The target was a protein from Bacillales containing a bacterial transcriptional activator domain, and the sequence used may represent just one domain. Its site was almost entirely helical, with aromatic side chains set among charged ones. All structures and outcomes here were computed, and none was measured.

Target sequence: MWAESERQRLQLQWVQTAVKVVDWYYANDEWDKAITLCLDICHRYPLEEEAYFFLMKIFADMGRHSSVHKQYDQLTSVLWNELQEQPNPAITEWYQLWKQKNKE

The starting binder was a 118-residue nanobody: EVQLVESGGGLVQPGGSLRLSCAASDYSISIFFMGWYRQAPGKGREFVAAISPFGVTGYADSVKGRFTISRDNSKNTVYLQMNSLRAEDTAVYYCAADLTRSGGYKYWGQGTQVTVSS

A model of the two together, with the target as the first chain:
Amino acid sequence: MWAESERQRLQLQWVQTAVKVVDWYYANDEWDKAITLCLDICHRYPLEEEAYFFLMKIFADMGRHSSVHKQYDQLTSVLWNELQEQPNPAITEWYQLWKQKNKE
Amino acid sequence: EVQLVESGGGLVQPGGSLRLSCAASDYSISIFFMGWYRQAPGKGREFVAAISPFGVTGYADSVKGRFTISRDNSKNTVYLQMNSLRAEDTAVYYCAADLTRSGGYKYWGQGTQVTVSS
């Protein structure tokens, strides 16, 4: 019981740290490193929405608009298939705003 | 539509301090890169400070060590604490919300005047 609880705590701690490192890389224009770490997060924790969200933002900055759509679709699919859930509303709001700005 | 309203500008003596606020409505600031920009008369708009959704900050060299950007997601507000103000800091200060790091998807506030004069 406590070993499983500690394992879950360590996993959460790693994800929280990795997300902060991704944010630092992205904020400092280290996009390749941010992408690499995001892909590692997605591999280890396929339901970690923040990693997909970072990829969407980075691809939008790179002008890779089809990749933004693909990341959102992949996130939506994995959450539905595994949990029968929708993405966090904040991510959906960002995506709708991005589509509006991108089409204008 | 993301609506941003700046406040806290005014007249201040050199060496003084001001705190600017930028309140957002309709959308949570938690999803945006929030930033401050400024424009002096006859000049282009220049970067001052930015803060990421997770709190990573960046500053223009001209303000580093004197200005501090912060965010309070519970109040849906971003702040710029300006210390050791100089005449060169005189400008209209604009709040911006950006969907991304690079600024291609910005929403702008109306601006607030800061005047540093002896």

Numbering runs sequentially along each chain, not by an antibody scheme. Each variant was compared with the baseline, the best design up to that point. Both chains carried an F54 and, at times, a K101, so those take particular care.

The first swap, L99->N, was in the binder's CDR3, where leucine lay against target W94, L97 and W98 and made a backbone hydrogen bond to W94. The prediction classed this mutant as strongly affinity-reducing. The pose changed and asparagine found no stable contact, probably because a polar amide suited that hydrophobic patch poorly.

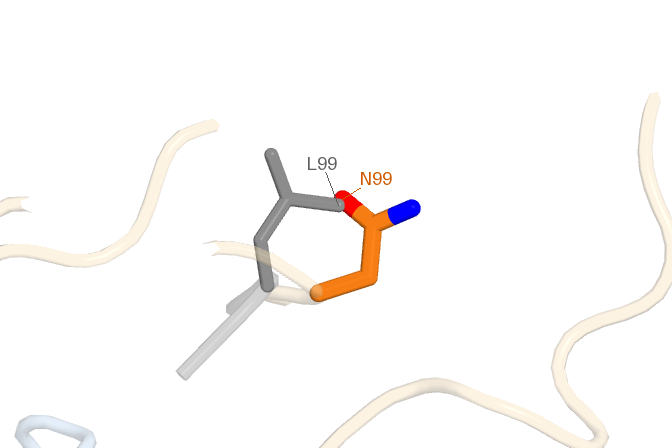
L99->N with the old binder overlaid on the new pose, old side chain gray and new orange; target residues, blue elsewhere, are too distant to be drawn. Dashes in these pictures mark polar contacts in a single prediction; the discussion ignores those that don't recur across predictions.

Y105->S replaced a CDR3 tyrosine that rested on target A60, W98 and K101, hydrogen-bonding to W98 and the A60 backbone. With serine, the modelled binder appeared to bind less tightly. S105 only grazed target K101, and binder K106 lost its backbone bond to that residue. Serine's hydroxyl presumably lacked the reach the ring had provided.

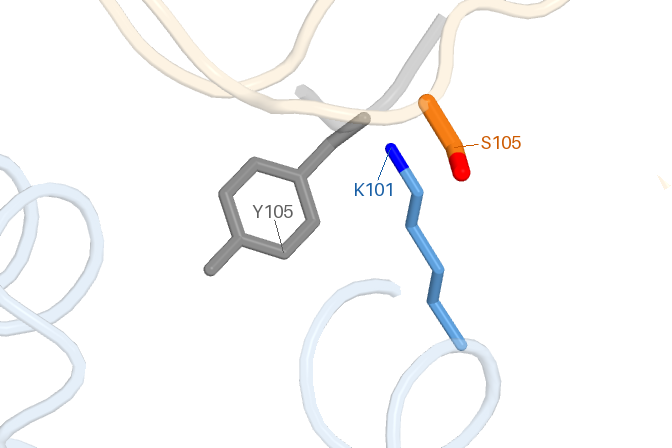
Y105->S beside target K101, with the old binder overlaid on the new pose.

T100->R changed a CDR3 threonine that touched target K57 and D61 and hydrogen-bonded to D61. When arginine went in, predicted affinity fell sharply. No reliable pose emerged, so crowding by the long side chain was only a guess.

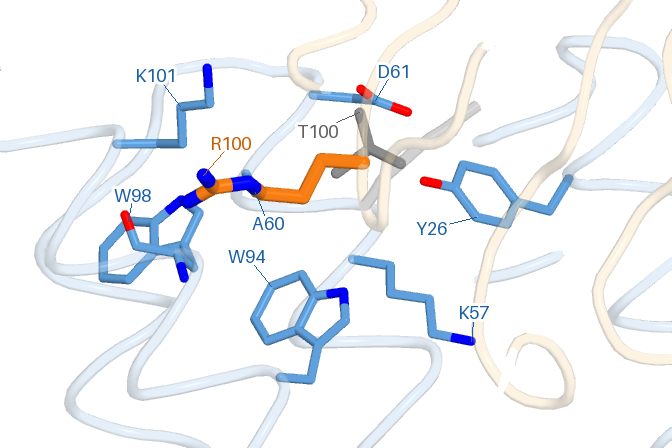
T100->R overlaid on the earlier pose, near target K57, A60 and D61.

L99->T returned to the leucine seated on target W94, L97 and W98. Where this swap was made, computed affinity dropped steeply. The complex could not be placed with confidence; threonine was probably too short and polar to cover the tryptophans.

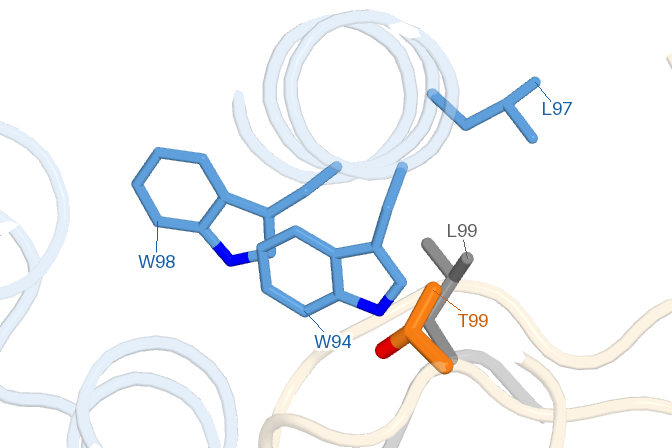
L99->T overlaid on the earlier pose, with target W94, L97 and W98.

Y105->R put a cation in place of the ring spanning target A60, W98 and K101. For this variant, the predicted strength of binding shrank greatly. Arginine formed a salt bridge with target E104 and a backbone bond to target K101, but sat near that lysine's like charge. Binder G103 gained a backbone bond to target D61, while binder K106 lost its own to target K101. The new polar contacts apparently could not replace the ring's packing.

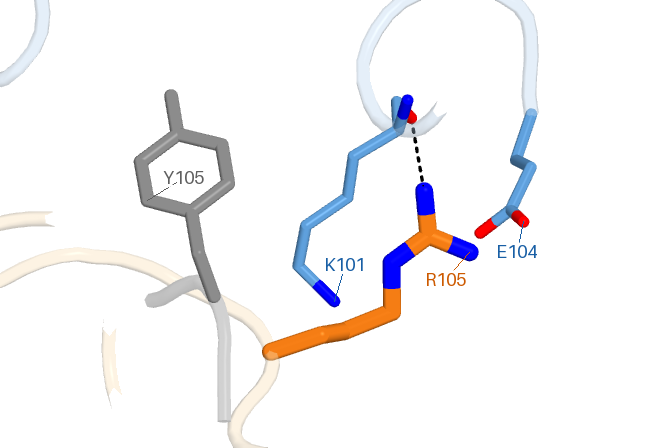
Y105->R with target K101 and E104, the old binder overlaid on the new pose.

In CDR2, V56->P altered a valine nestled against target W24 and A27. The mutant was predicted to be strongly affinity-reducing. Proline left both partners and merely brushed target D23, although binder I31 picked up target E93. Its constrained backbone may have prevented the loop from settling against the helix.

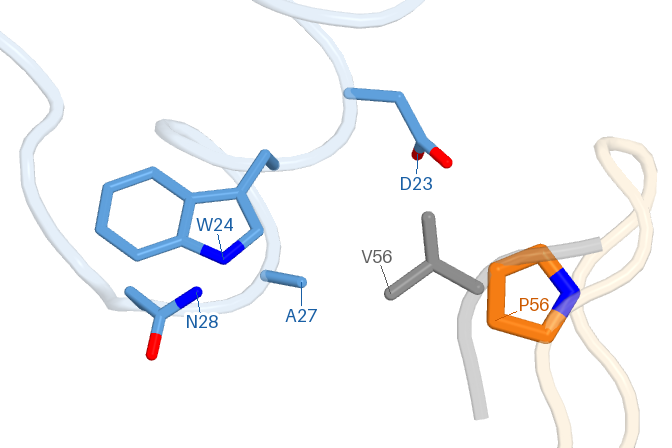
V56->P near target D23, W24 and A27.

Y105->M offered a flexible hydrophobe for the tyrosine that hydrogen-bonded to target A60 and W98. With methionine, the binder appeared in the model to bind far less tightly. There was no trustworthy pose to inspect, but the result suggested that hydrophobicity alone was insufficient here.

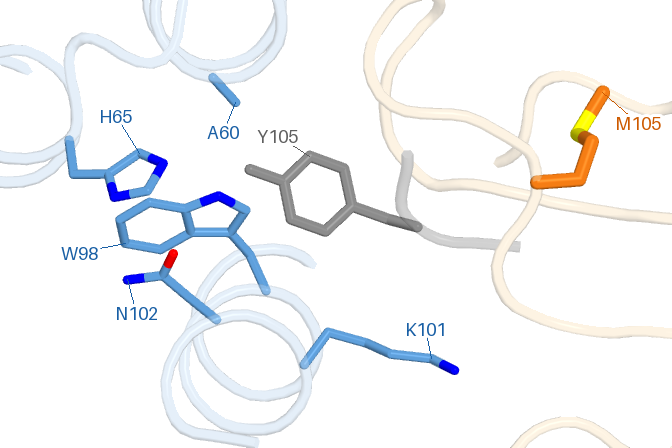
Y105->M overlaid on the earlier pose, near target A60, W98 and K101.

R101->K kept the charge of a CDR3 arginine that formed a salt bridge with target D29, leaned on Y26 and A27, and hydrogen-bonded to the A27 backbone. Its own backbone bonded to target Y26 and D61. When lysine went in, predicted affinity rose, and this became the baseline. Lysine retained everything except the A27 hydrogen bond. The contacts did not explain the gain, though they suggested that a slimmer cation was enough.

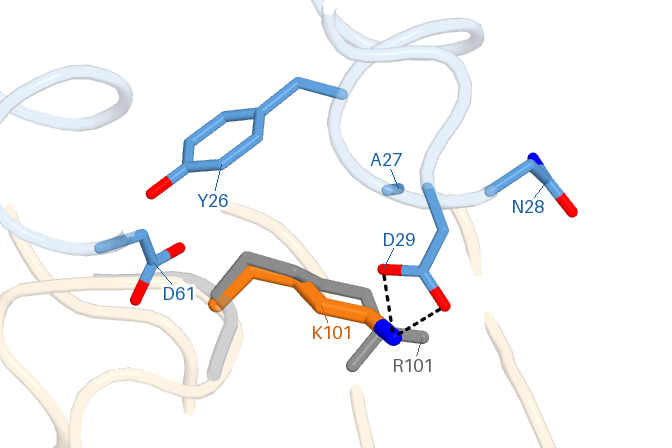
R101->K with target Y26, A27, D29 and D61.

T100->V exchanged a hydroxyl for a methyl in the residue that touched target K57 and bonded to D61. Here the binder's computed affinity slid a long way. Valine contacted target A60 and D61, without the hydrogen bond. Binder D98 gained a salt bridge to target K101, but binder V2 left target L97, F33 left target A27, and Y105 lost its bond to target W98. A wholly nonpolar group between charged residues may have shifted the interface.

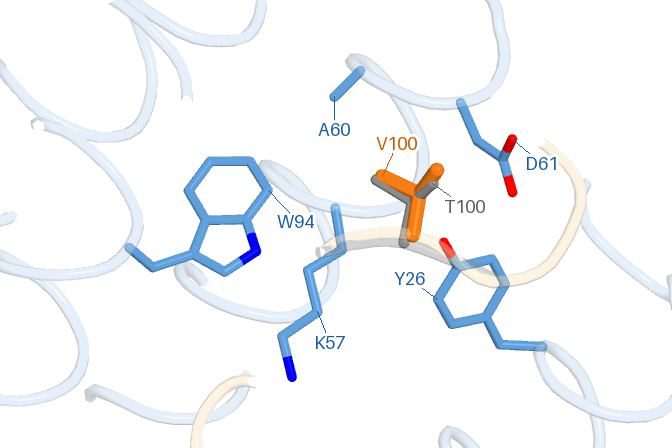
T100->V among target K57, A60 and D61.

Y105->K again replaced the tyrosine lying across target A60, W98 and K101. For this variant, modelled binding strength shrank severely. Lysine touched target K101 and bonded to the E104 backbone, abandoning A60 and W98; binder V2 and K106 also lost their contacts. As with arginine, a flexible cation seemed a poor substitute for the ring.

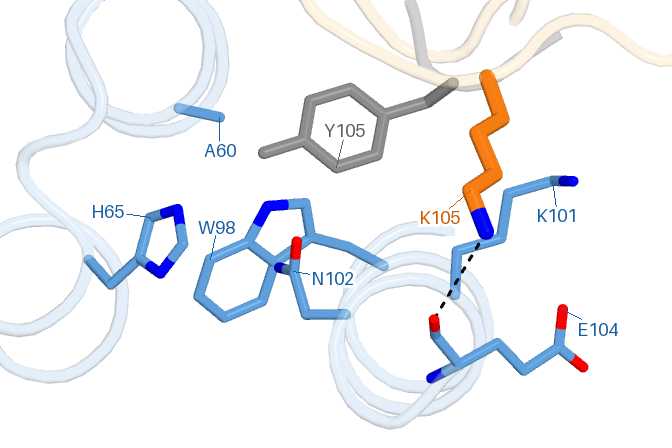
Y105->K near target A60, W98, K101 and E104.

K106->Y changed a CDR3 residue whose only contact was a backbone bond to target K101. The prediction classed it as affinity-enhancing, and it joined R101->K in the baseline. Tyrosine kept that bond and added no side-chain contact. Elsewhere, binder F54 gained a backbone bond to target D23, V56 also reached D23, and T100 gained packing on target A60 while losing its D61 hydrogen bond. Any benefit seemed indirect, perhaps through loop conformation or the removal of a positive charge.

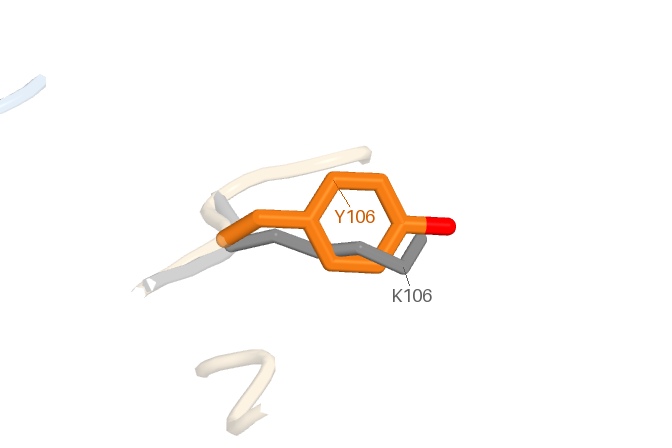
K106->Y, with no target residue near enough to be drawn.

V56->P was tried on this new baseline, where valine touched target D23, W24 and A27. With proline, the modelled binder appeared to hold on far less tightly. P56 again scarcely met D23. Binder S52 and F54 lost their bonds to D23, and F54 left target V19, although T100 recovered its bond to target D61. The spread of losses pointed to a distorted CDR2.

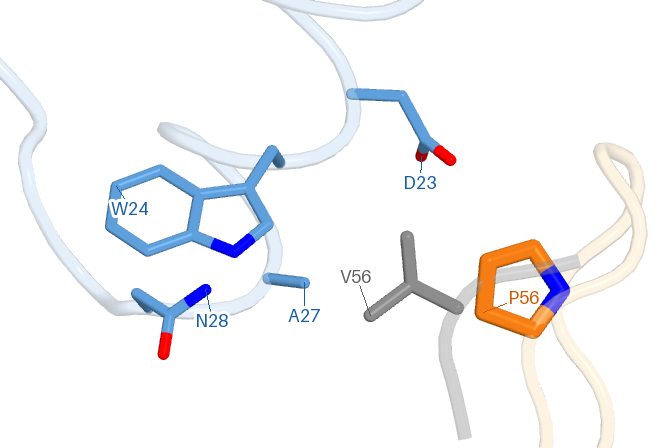
V56->P beside target D23, W24, A27 and N28.

S52->A removed the CDR2 hydroxyl that hydrogen-bonded to target D23. When alanine went in, predicted affinity fell heavily. It made only glancing contact with D23, binder F54 lost its backbone bond there, and V2 left target L97. Binder T100 traded target A60 for the D61 bond. The serine probably helped hold CDR2 in register on the aspartate.

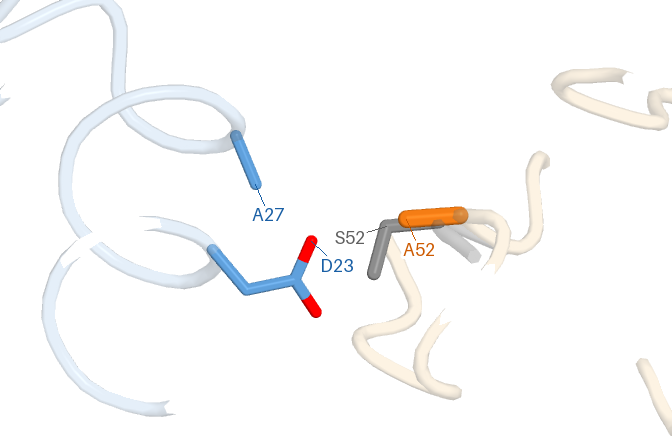
S52->A with target D23 and A27.

T100->D placed an acid where threonine sat against target K57, A60 and D61. With this swap, computed affinity dropped steeply, and the pose was uncertain. Repulsion from D61 was plausible, but alongside arginine and valine, the result suggested a broader preference for a small, neutral, polar residue.

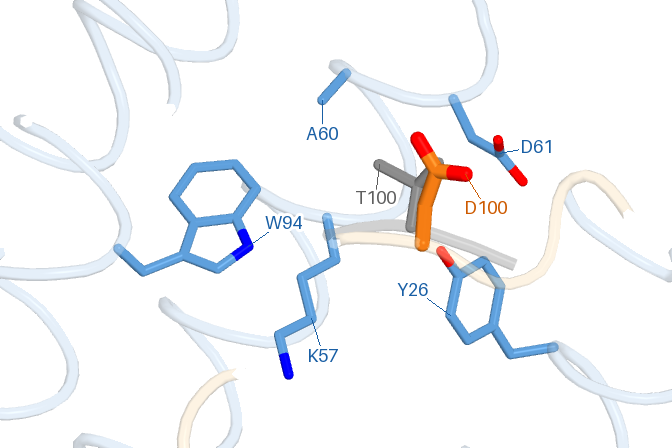
T100->D near target K57, A60 and D61.

L99->R put a long, charged side chain in place of the leucine on target W94, L97 and W98. For this variant, predicted binding strength shrank drastically, with no dependable pose. Like asparagine and threonine, arginine presumably brought polarity to a patch better served by hydrocarbon.

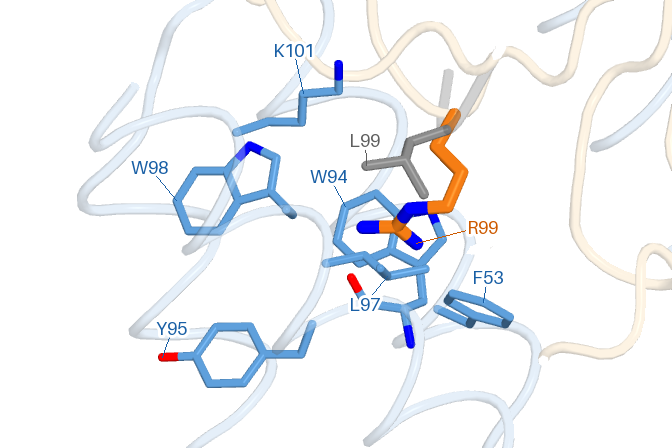
L99->R overlaid on the earlier pose, with target W94, L97 and W98.

K101->F replaced the binder lysine that lay along target Y26 and A27 and paired with D29. The mutant was predicted to be strongly affinity-reducing, and its placement remained unresolved. Phenylalanine could not form the salt bridge that arginine and lysine shared, which may have been the cost.

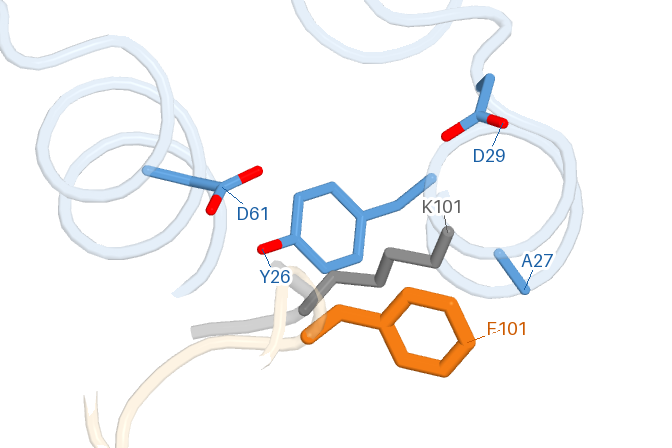
Binder K101->F near target Y26, A27, D29 and D61.

F33->Y added a hydroxyl to a CDR1 ring resting on target Y26. With tyrosine, the binder appeared in the model to bind much less tightly. Y33 kept Y26 and reached target K57, and binder T100 regained its D61 bond. However, binder V2 left target L97, V56 left target W24, and binder F54 lost its bond to target D23. Accommodating the hydroxyl may have nudged the binder off better contacts.

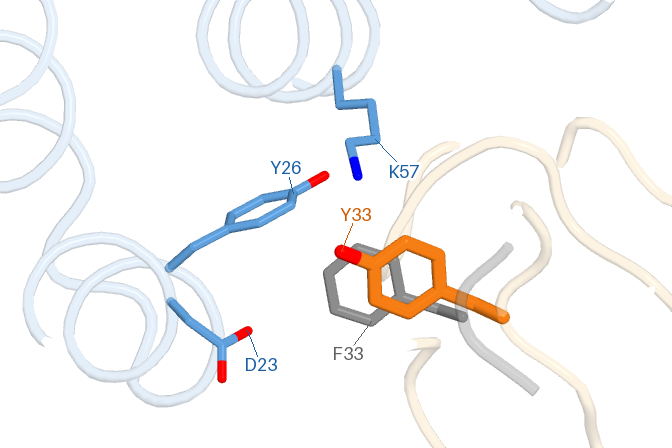
F33->Y with target D23, Y26 and K57.

P53->W enlarged a CDR2 proline that only skimmed target D23 and K57. When tryptophan went in, predicted affinity rose, and the swap was kept. W53 packed against target Y26, F54 and K57 and made a backbone bond to D23. Binder F54 gained target K20, while F33 released target Y26 and V56 released target D23. The indole probably filled unused space, and replacing proline also freed a backbone NH for hydrogen bonding.

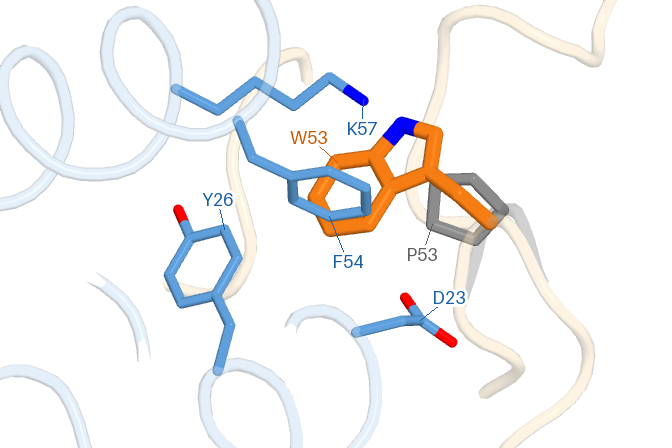
P53->W with target D23, Y26, F54 and K57.

The best design overall combined P53->W, R101->K and K106->Y. It was predicted to bind far better than the start, with a confidently modelled interface.

Final sequence: EVQLVESGGGLVQPGGSLRLSCAASDYSISIFFMGWYRQAPGKGREFVAAISWFGVTGYADSVKGRFTISRDNSKNTVYLQMNSLRAEDTAVYYCAADLTKSGGYYYWGQGTQVTVSS

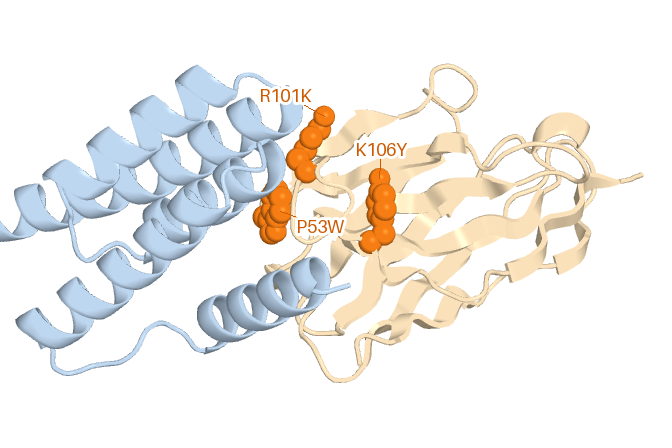
The whole final complex, target pale blue and binder pale orange, with side chains that differ from the start as orange spheres.

The predictions favored a CDR3 with leucine at 99 on the target's W94, L97 and W98, a small neutral polar threonine at 100 beside target K57 and D61, and a cation at 101, preferably lysine, facing target D29. Position 105 wanted tyrosine's ring and hydroxyl at target A60 and W98, while tyrosine at 106 seemed to help indirectly. In CDR2, they favored serine at 52 bonded to target D23, a large aromatic at 53 against target Y26, F54 and K57, and valine at 56 on target W24 and A27. They disfavored polar residues at 99, charge or loss of the hydroxyl at 100, phenylalanine at 101, nonaromatic residues at 105, alanine at 52, proline at 56 and an added hydroxyl at 33.